Edits to an antibody Fv against the LprI N-terminal domain-containing protein of Lysobacter

The binder covered a mostly helical surface of the lysozyme inhibitor LprI N-terminal domain-containing protein from an unclassified Lysobacter. Most of this surface came from one helix, where an isoleucine and a tryptophan lay among acidic and basic side chains. The loop after that helix and part of a second helix supplied the rest.

Target sequence: MLLPILLAAATCGLPPDSNLDSVIAFGNSTSYPLGMKTCKQLFPEHSDAYDAALKEWKAANVDKVKAGRGIIAEEGRRTGVDTIGMIRDNQIWLDERLRAAPKEQQTNSCNQLLKEIRGDGDGDPASGSNG

Starting Fv: VH: EVQLQQSGPELVKPGASVKMSCKASGYTDYPGIMHWVKQKPGQGLEWIGYIIIEYGSTKYNEKFKGKATLTSDKSSSTAYMELSSLTSEDSAVYYCARPLADNYWGQGTLVTVSA VL: DIVMTQSPATLSVTPGDRVSLSCRASQSVEFDLHWYRQKSHESPRLLIKYASTLQSGIPSRFSGSGSGSDFTLSINSVEPEDVGVYYCQNDEFNYITFGSGTKLEIK

Structure prediction before any mutation:
Amino acid sequence: MLLPILLAAATCGLPPDSNLDSVIAFGNSTSYPLGMKTCKQLFPEHSDAYDAALKEWKAANVDKVKAGRGIIAEEGRRTGVDTIGMIRDNQIWLDERLRAAPKEQQTNSCNQLLKEIRGDGDGDPASGSNG
Amino acid sequence: EVQLQQSGPELVKPGASVKMSCKASGYTDYPGIMHWVKQKPGQGLEWIGYIIIEYGSTKYNEKFKGKATLTSDKSSSTAYMELSSLTSEDSAVYYCARPLADNYWGQGTLVTVSA
Amino acid sequence: DIVMTQSPATLSVTPGDRVSLSCRASQSVEFDLHWYRQKSHESPRLLIKYASTLQSGIPSRFSGSGSGSDFTLSINSVEPEDVGVYYCQNDEFNYITFGSGTKLEIK
């Protein structure tokens, strides 16, 4: 799984009840474009599906991403830590692990990432390639 | 193909500073984590730190904080390392490397600190 | 910090010998362990990543095994070109650690 394991750790100091979904959406807005860019380079035959999924996800999550970025940036201002930069840098490190992984793991990771971007957890139809 | 081209050897006096470069070339749009590694003559490999060329963000081995300063120029895809307050302990070959994703190492920059 | 201890420090062998080089981490690194060979006056070259994945262009006589904290690089029939220093390396969340090295020599 390419998803940012450190995003969960970075949420340790945040208010527990109201903002988690927005913080997660912000984290995904840093990891999903990078992950899809890498997956297109590894599996160019699936580029249309990757692009469609990412476009749909961005459109559906604009407000959550904006709110989540605000929360993370305010925590950075409060603590004096570059929280936005730390999250970005961690995603870059995870992406390098994907690029370095064996081909079977690359295939599985890119398939799983596409599934997560599409929101397959509740059985909704995939939307990207029909657009 | 990716290539890491390092600047040439440096002969410097104790107490001075030296700045070396590592230019990454090739047809990648990967963000470019560049690691730096020290190797004293006849000794092992010591990780200094990394820089993310696109963003200029860095991480250092604690042993090299205050000794090494990493910078980058995104437009030329070049990483730089400056070593300050040089002593004979800084005489070494210094590599830039992208060890896992690409398995590329620069050819090394020899720094010799001599009175 | 993780400490990577390699043994033996030097290994002298005859061509055709089967050899094993050991790398031990001070704490579990799961599979995040990689092997390099450095020939004299050259940059290190990646042989094996993630404990056991042989890299393209590396002869099949090389193999890696292990997980957690104990790892082995094996050469099933040493050739004269295999002379060099072998390093294990861990990448733990943006921090790189190299092992102490094993020098492989031909008798």
């Amino acid at each position: 799984m390419l998803l940012p394991i450190l995003l969960a750790a970075a949420t340790c100091g945040l208010p527990p009840d109201s903002n988690l979904d927005s913080v997660i959406a912000f984290g995904n807005s840093t990891s999903y474009p990078l992950g899809m860019k890498t997956c297109k380079q590894l599996f160019p035959e699936h580029s249309d599906a990757y692009d469609a999924a990412l476009k749909e996800w961005k459109a559906a999550n604009v407000d959550k991403v904006k709110a989540g970025r605000g929360i993370i940036a305010e925590e950075g201002r409060r603590t004096g830590v570059d929280t936005i930069g730390m999250i970005r840098d961690n995603q870059i490190w995870l992406d390098e692990r994907l690029r370095a992984a064996p081909k079977e793991q690359q295939t599985n990771s890119c398939n799983q990432l596409l599934k997560e971007i599409r929101g397959d957890g509740d059985g909704d139809p995939a939307s990207g390639s029909n657009g | 193909e990716v290539q890491l081209q390092q600047s040439g050897p440096e002969l410097v006096k104790p107490g001075a500073s030296v700045k070396m470069s590592c230019k990454a070339s090739g047809y990648t749009d990967y963000p470019g984590i560049m690691h730096w590694v020290k190797q004293k003559p006849g000794q092992g490999l010591e990780w200094i730190g990394y820089i993310i060329i696109e963003y200029g963000s860095t991480k250092y081995n604690e042993k090299f904080k205050g000794k090494a300063t990493l910078t980058s120029d995104k437009s030329s895809s070049t990483a730089y390392m400056e070593l300050s307050s040089l002593t004979s302990e800084d005489s070494a070959v210094y590599y830039c490397a992208r060890p896992l994703a690409d398995n590329y190492w620069g050819q090394g920059t020899l720094v010799t600190v001599s009175a | 910090d993780i400490v990577m201890t390699q043994s033996p420090a030097t290994l002298s062998v005859t061509p055709g010998d089967r050899v094993s080089l050991s790398c031990r981490a001070s704490q579990s690194v799961e599979f995040d362990l990689h092997w390099y060979r450095q020939k004299s006056h050259e940059s290190p070259r990646l042989l094996i990543k993630y404990a056991s994945t042989l890299q393209s262009g590396i002869p099949s006589r090389f193999s890696g095994s292990g997980s957690g904290s104990d790892f082995t690089l094996s050469i099933n029939s040493v050739e004269p070109e295999d002379v060099g220093v072998y390093y294990c390396q861990n990448d733990e969340f943006n921090y790189i650690t190299f092992g102490s090295g094993t020098k492989l020599e031909i008798k």

Binder residues are prefixed HC (heavy chain) or LC (light chain) and numbered sequentially along each chain, not by an antibody scheme. Residues without a prefix belong to the target. All structures and effects on binding came from computation, and none was measured in an experiment.

In the starting model, HC P31, HC I33, HC I52 and HC Y55 surrounded I92, while HC I33, LC D91 and LC F93 lay against W93. Salt bridges joined HC D29 to K37, HC R98 to E96 and LC D32 to R97. Each mutant was made from, and compared with, the best design up to that point, called the working design.

1. Applied to the working design, HC Y30E + HC Y55L + HC A101P was predicted to disfavor binding strongly. HC Y30 in CDR-H1 had rested on E96 and R99 and hydrogen-bonded to the E96 backbone. HC Y55 in CDR-H2 had covered R88 and I92, and HC A101 in CDR-H3 had only grazed E96 and A100. The mutant could not be placed reliably, so its contacts were unknown. Removing two aromatic rings and adding an acid near E96 may both have contributed.

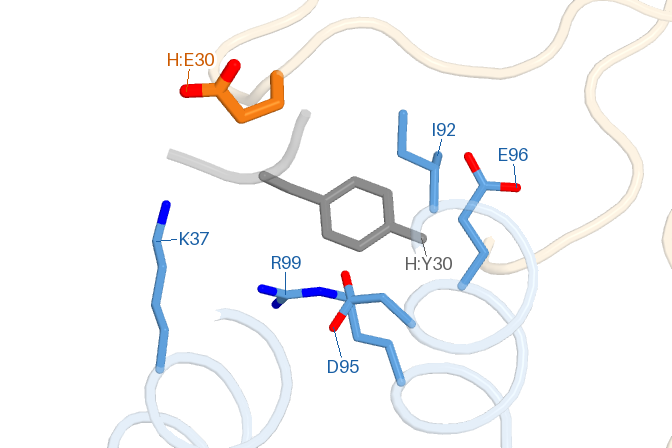
HC Y30E near K37, D95, E96 and R99, with the old side chain in gray, the new one in orange and target residues in blue. Only one of the repeated predictions is pictured each time, with dashes for its possible hydrogen bonds; the discussion ignores those that don't recur across predictions.

2. With HC I33L + HC Y55R + HC A101Q, the binder was expected to bind the target far worse. HC I33 in CDR-H1 had sat at the center of the site, touching I92, W93 and E96 and bonding to E96 through its backbone. No dependable complex emerged. Leucine is similarly hydrophobic but branches differently, so a poorer fit was plausible, although the other edits could equally have been responsible.

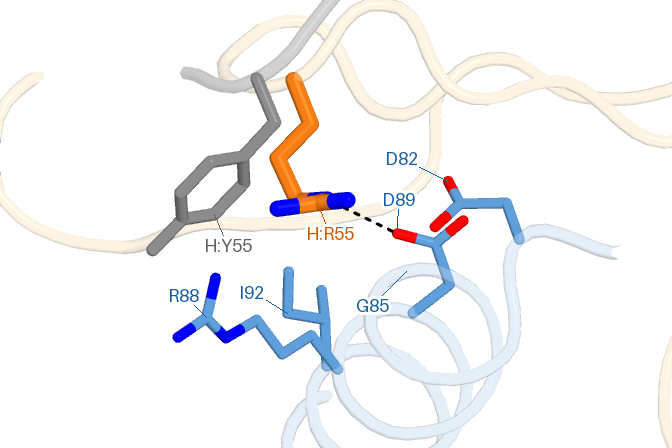
HC Y55R with target residues R88, D89 and I92.

3. The modelled affinity of HC D29M + HC Y55R + LC D32Y was lower than that of the working design. In CDR-H1, HC M29 merely leaned on Q41, where the aspartate had bonded to both K37 and Q41. In CDR-L1, LC Y32 replaced the salt bridge to R97 with a hydrogen bond and packing. HC R55 still covered R88 and I92 and added a salt bridge to D89. Elsewhere, W93 gained HC Y50 as a partner but lost LC F93, and the LC E92 backbone bonded to R97. The new contacts apparently did not make up for losing the aspartates that faced basic residues.

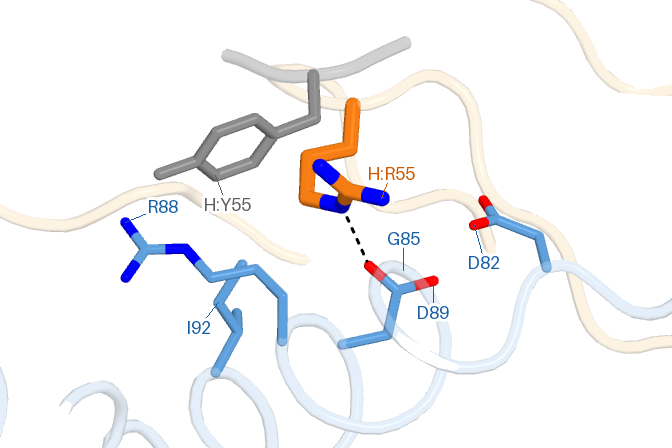
HC Y55R shown beside D82, G85, R88, D89 and I92.

4. The HC I33E + HC I52V mutant was predicted to bind the target far worse. Both isoleucines had touched I92, and HC I52 in CDR-H2 had also met D89. The mutant's position on the target was uncertain. A glutamate at HC 33 would bring charge against I92 and W93 and close to the acidic E96, a likely penalty, while the shorter valine could loosen the packing.

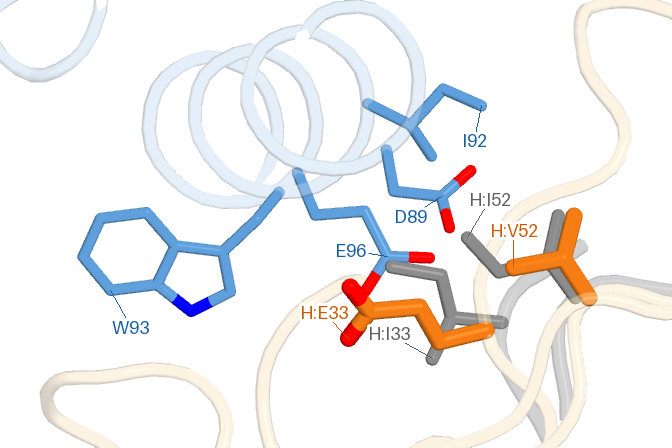
HC I33E + HC I52V laid onto the working design's pose, with D89, I92, W93 and E96.

5. Benchmarked against the working design, HC Y30K + LC F93I ranked higher for predicted binding and was carried forward. HC K30 gave up the tyrosine's contacts with E96 and R99 and found no lasting partner. LC I93 in CDR-L3 stayed on W93 and also reached L94. HC H35 and HC Y50 closed in on W93, although HC D29 lost its backbone bond to K37 and HC P31 left I92. Closer packing around the tryptophan may have outweighed these losses, but neither edit was tested alone.

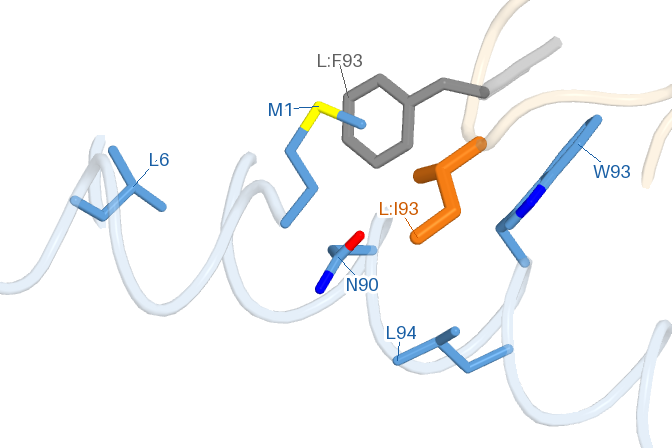
LC F93I with target residues N90, W93 and L94.

6. Introduced into the new working design, HC Y55H + LC Y50R was computed to disfavor binding strongly. LC Y50 in CDR-L2 had lain on A101 and P102 of the target loop, and HC Y55 on R88 and I92. No trustworthy pose was obtained. Arginine may have been a poor substitute for a flat ring on those nonpolar loop residues, and histidine offered less surface than tyrosine.

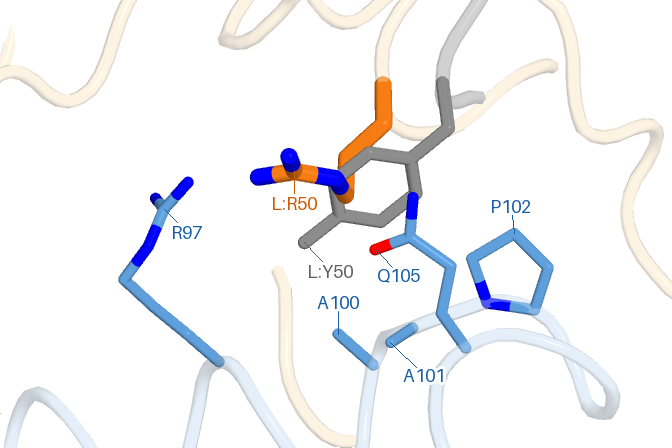
LC Y50R with target residues R97, A100, A101 and P102.

7. Once HC A101V + LC D91E was made, the binder was expected to bind better, and both edits were kept. HC V101 packed against E96 and R99, whereas alanine had scarcely reached the target. In CDR-L3, LC D91 had by then formed a salt bridge and a backbone hydrogen bond with R97. The longer LC E91 instead lay against W93 and hydrogen-bonded to it, while HC H35 and HC Y50 lost contact with that ring. The extra reach of either side chain could account for the gain.

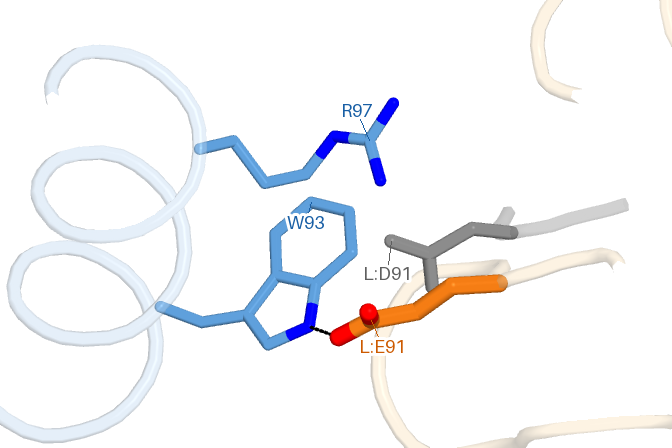
LC D91E with target residues W93 and R97.

8. The predicted affinity of HC Y55P + HC L100F + LC Y50L was far lower than that of the working design. The edits removed the tyrosines covering R88 and I92 on the helix and A101 and P102 on the loop. They also enlarged HC L100 in CDR-H3, which had only brushed R97 and A100. Without a reliable complex the cause remained open, though proline could also have distorted CDR-H2.

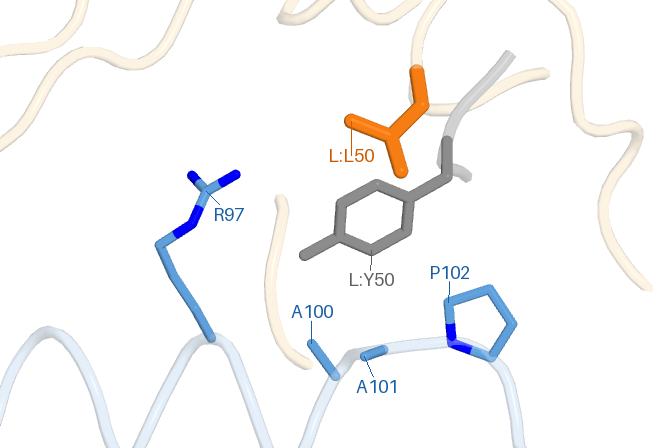
LC Y50L beside R97, A100, A101 and P102 of the target.

9. The HC K30R + LC F31D mutant was predicted to bind about as well as the working design and was not adopted. Unlike the unengaged lysine, HC R30 hydrogen-bonded to T38 and Q41 and formed a salt bridge with D95, but it also pressed against the like-charged K37 and R99. HC D29 regained its backbone bond to K37, and HC P31 returned to I92. LC position 31 in CDR-L1 made no persistent contact before or after. Charge repulsion, or an indirect cost of LC F31D, may have offset the new bonds.

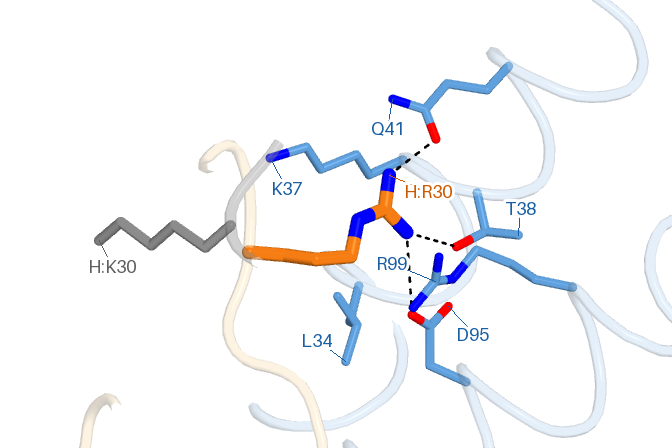
HC K30R with target residues K37, T38, Q41, D95 and R99.

10. Set against the working design, HC K30R + HC G32L + LC Y95G ranked higher for computed binding and replaced it. HC R30 again linked T38, Q41 and D95 and lay on R99, this time without crowding K37. The same HC D29 and HC P31 contacts returned. HC L32 in CDR-H1, like the glycine, only grazed E96, and LC position 95 in CDR-L3 had no stable target contact in either form. The contacts therefore explained little of the difference from mutant 9, which may have involved loop shape.

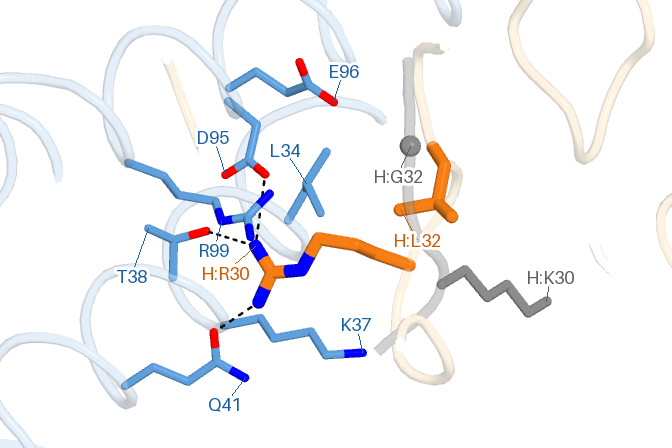
HC K30R + HC G32L with K37, T38, Q41, D95, E96 and R99.

11. Applied to that working design, HC S57E + LC K49L was predicted to weaken binding greatly. HC S57 in CDR-H2 had hydrogen-bonded to D89, and the framework residue LC K49 to the backbone of A100. The mutant had no well-defined pose. Glutamate would probably be repelled by D89, and a leucine side chain cannot donate a hydrogen bond.

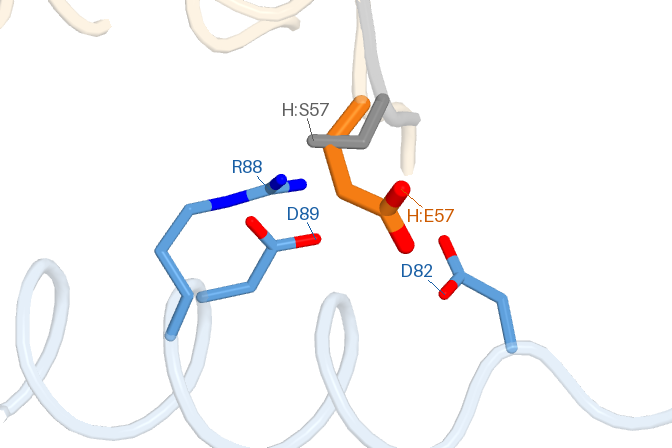
HC S57E laid onto the working design's pose, with D82, R88 and D89.

12. With HC P31V + HC V101T + LC E91G, the binder was expected to bind worse. HC V31 preserved the contact with I92. HC T101 stayed on E96 and hydrogen-bonded to it but no longer touched R99. LC G91 lost all of the glutamate's contacts, which by then included a backbone bond to R97 as well as those with W93. HC Y50 moved onto W93, but the CDR-H1 hydrogen bonds to T38 and Q41 disappeared. The loss of LC E91 was a likely contributor, though it was not isolated.

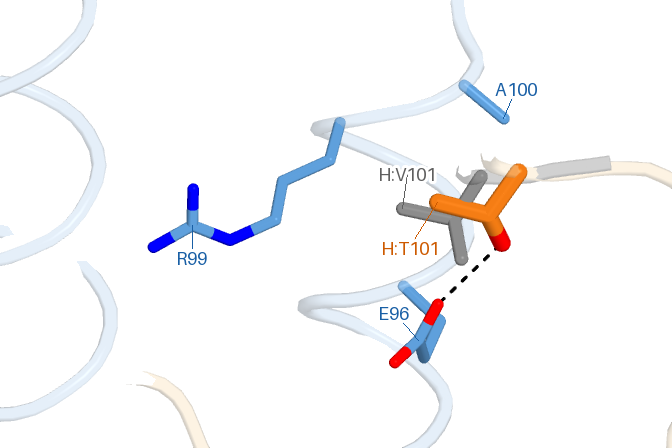
HC V101T with target residues E96, R99 and A100.

13. Compared with the working design, HC Y55D + HC V101A + LC E92Q had a far lower modelled affinity. HC D55 formed a salt bridge with R88, but it sat near the like-charged D89 and no longer covered I92. HC A101 gave up the valine's packing on E96 and R99, while LC position 92 in CDR-L3 remained at the fringe of W93. The binder shifted, and its hydrogen bonds to T38 and Q41 were lost. The new ion pair seemed unable to compensate for the missing packing.

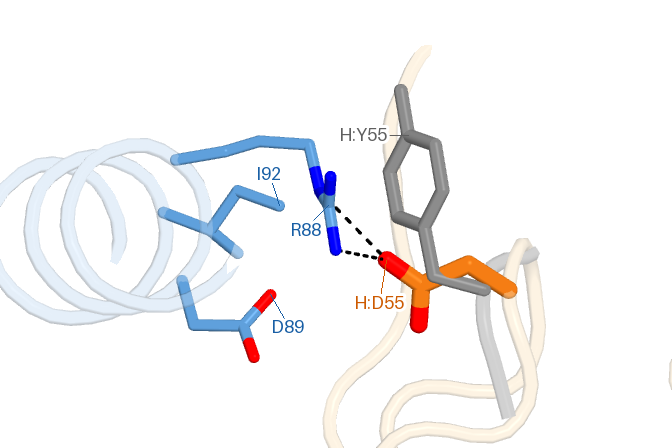
HC Y55D with target residues R88, D89 and I92.

14. The HC D29E + HC Y55D + HC R98K mutant was predicted to bind the target far worse. HC D29 had engaged K37 and Q41, and HC R98 in CDR-H3 had paired with E96 despite lying near R99. No credible complex was found. Both of those edits preserved charge but changed reach. Because HC Y55D also removed the ring from R88 and I92, as in mutant 13, their own cost could not be judged.

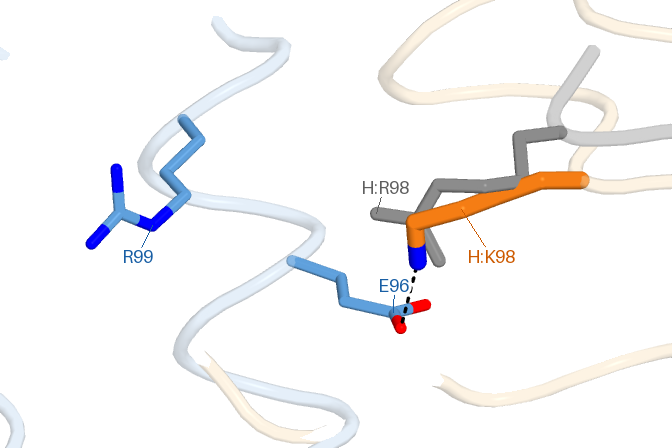
HC R98K with target residues E96 and R99.

The best design overall was mutant 10, which differed from the start by HC Y30R + HC G32L + HC A101V + LC D91E + LC F93I + LC Y95G. It was predicted to bind far better than the starting Fv, and its interface was modelled with confidence.

Final Fv: VH: EVQLQQSGPELVKPGASVKMSCKASGYTDRPLIMHWVKQKPGQGLEWIGYIIIEYGSTKYNEKFKGKATLTSDKSSSTAYMELSSLTSEDSAVYYCARPLVDNYWGQGTLVTVSA VL: DIVMTQSPATLSVTPGDRVSLSCRASQSVEFDLHWYRQKSHESPRLLIKYASTLQSGIPSRFSGSGSGSDFTLSINSVEPEDVGVYYCQNEEINGITFGSGTKLEIK

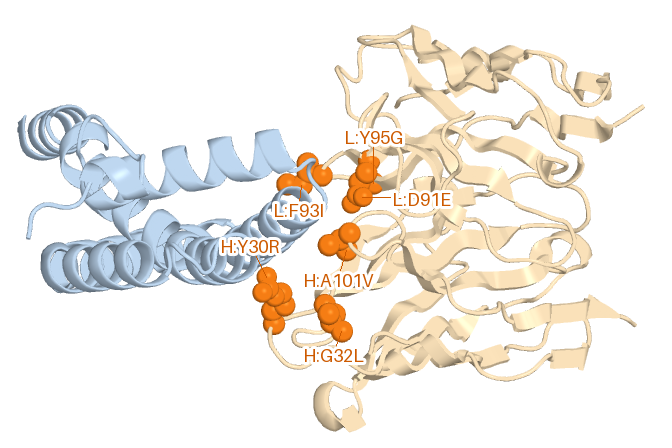
The final complex, with the target in pale blue, the binder in pale orange and the side chains that differ from the start as orange spheres.

Taken together, the predictions favored nonpolar cover over I92 and W93, surrounded by polar partners matched to the target's charges. Since edits always came in groups, the preferences at single positions were inferences. HC P31, HC I33, HC I52 and HC Y55 enclosed I92, and the improved designs met W93 with a branched aliphatic residue at LC 93 and a hydrogen-bonding glutamate at LC 91. Valine at HC 101 reached E96 and R99, and the ring of LC Y50 covered the target loop.

Around this core, the favored design kept acids at HC 29 and LC 32 facing K37 and R97, arginine at HC 98 facing E96, and hydrogen-bond donors at HC 57 and LC 49 facing D89 and the A100 backbone. Arginine at HC 30 bridged the two helices, though it accompanied a gain only alongside HC G32L + LC Y95G. The predictions argued most consistently against replacing HC Y55, since every mutant that did so fared worse. They also cautioned against replacing HC I33 or LC Y50, shrinking HC V101 or LC E91, and placing acids beside D89 or E96.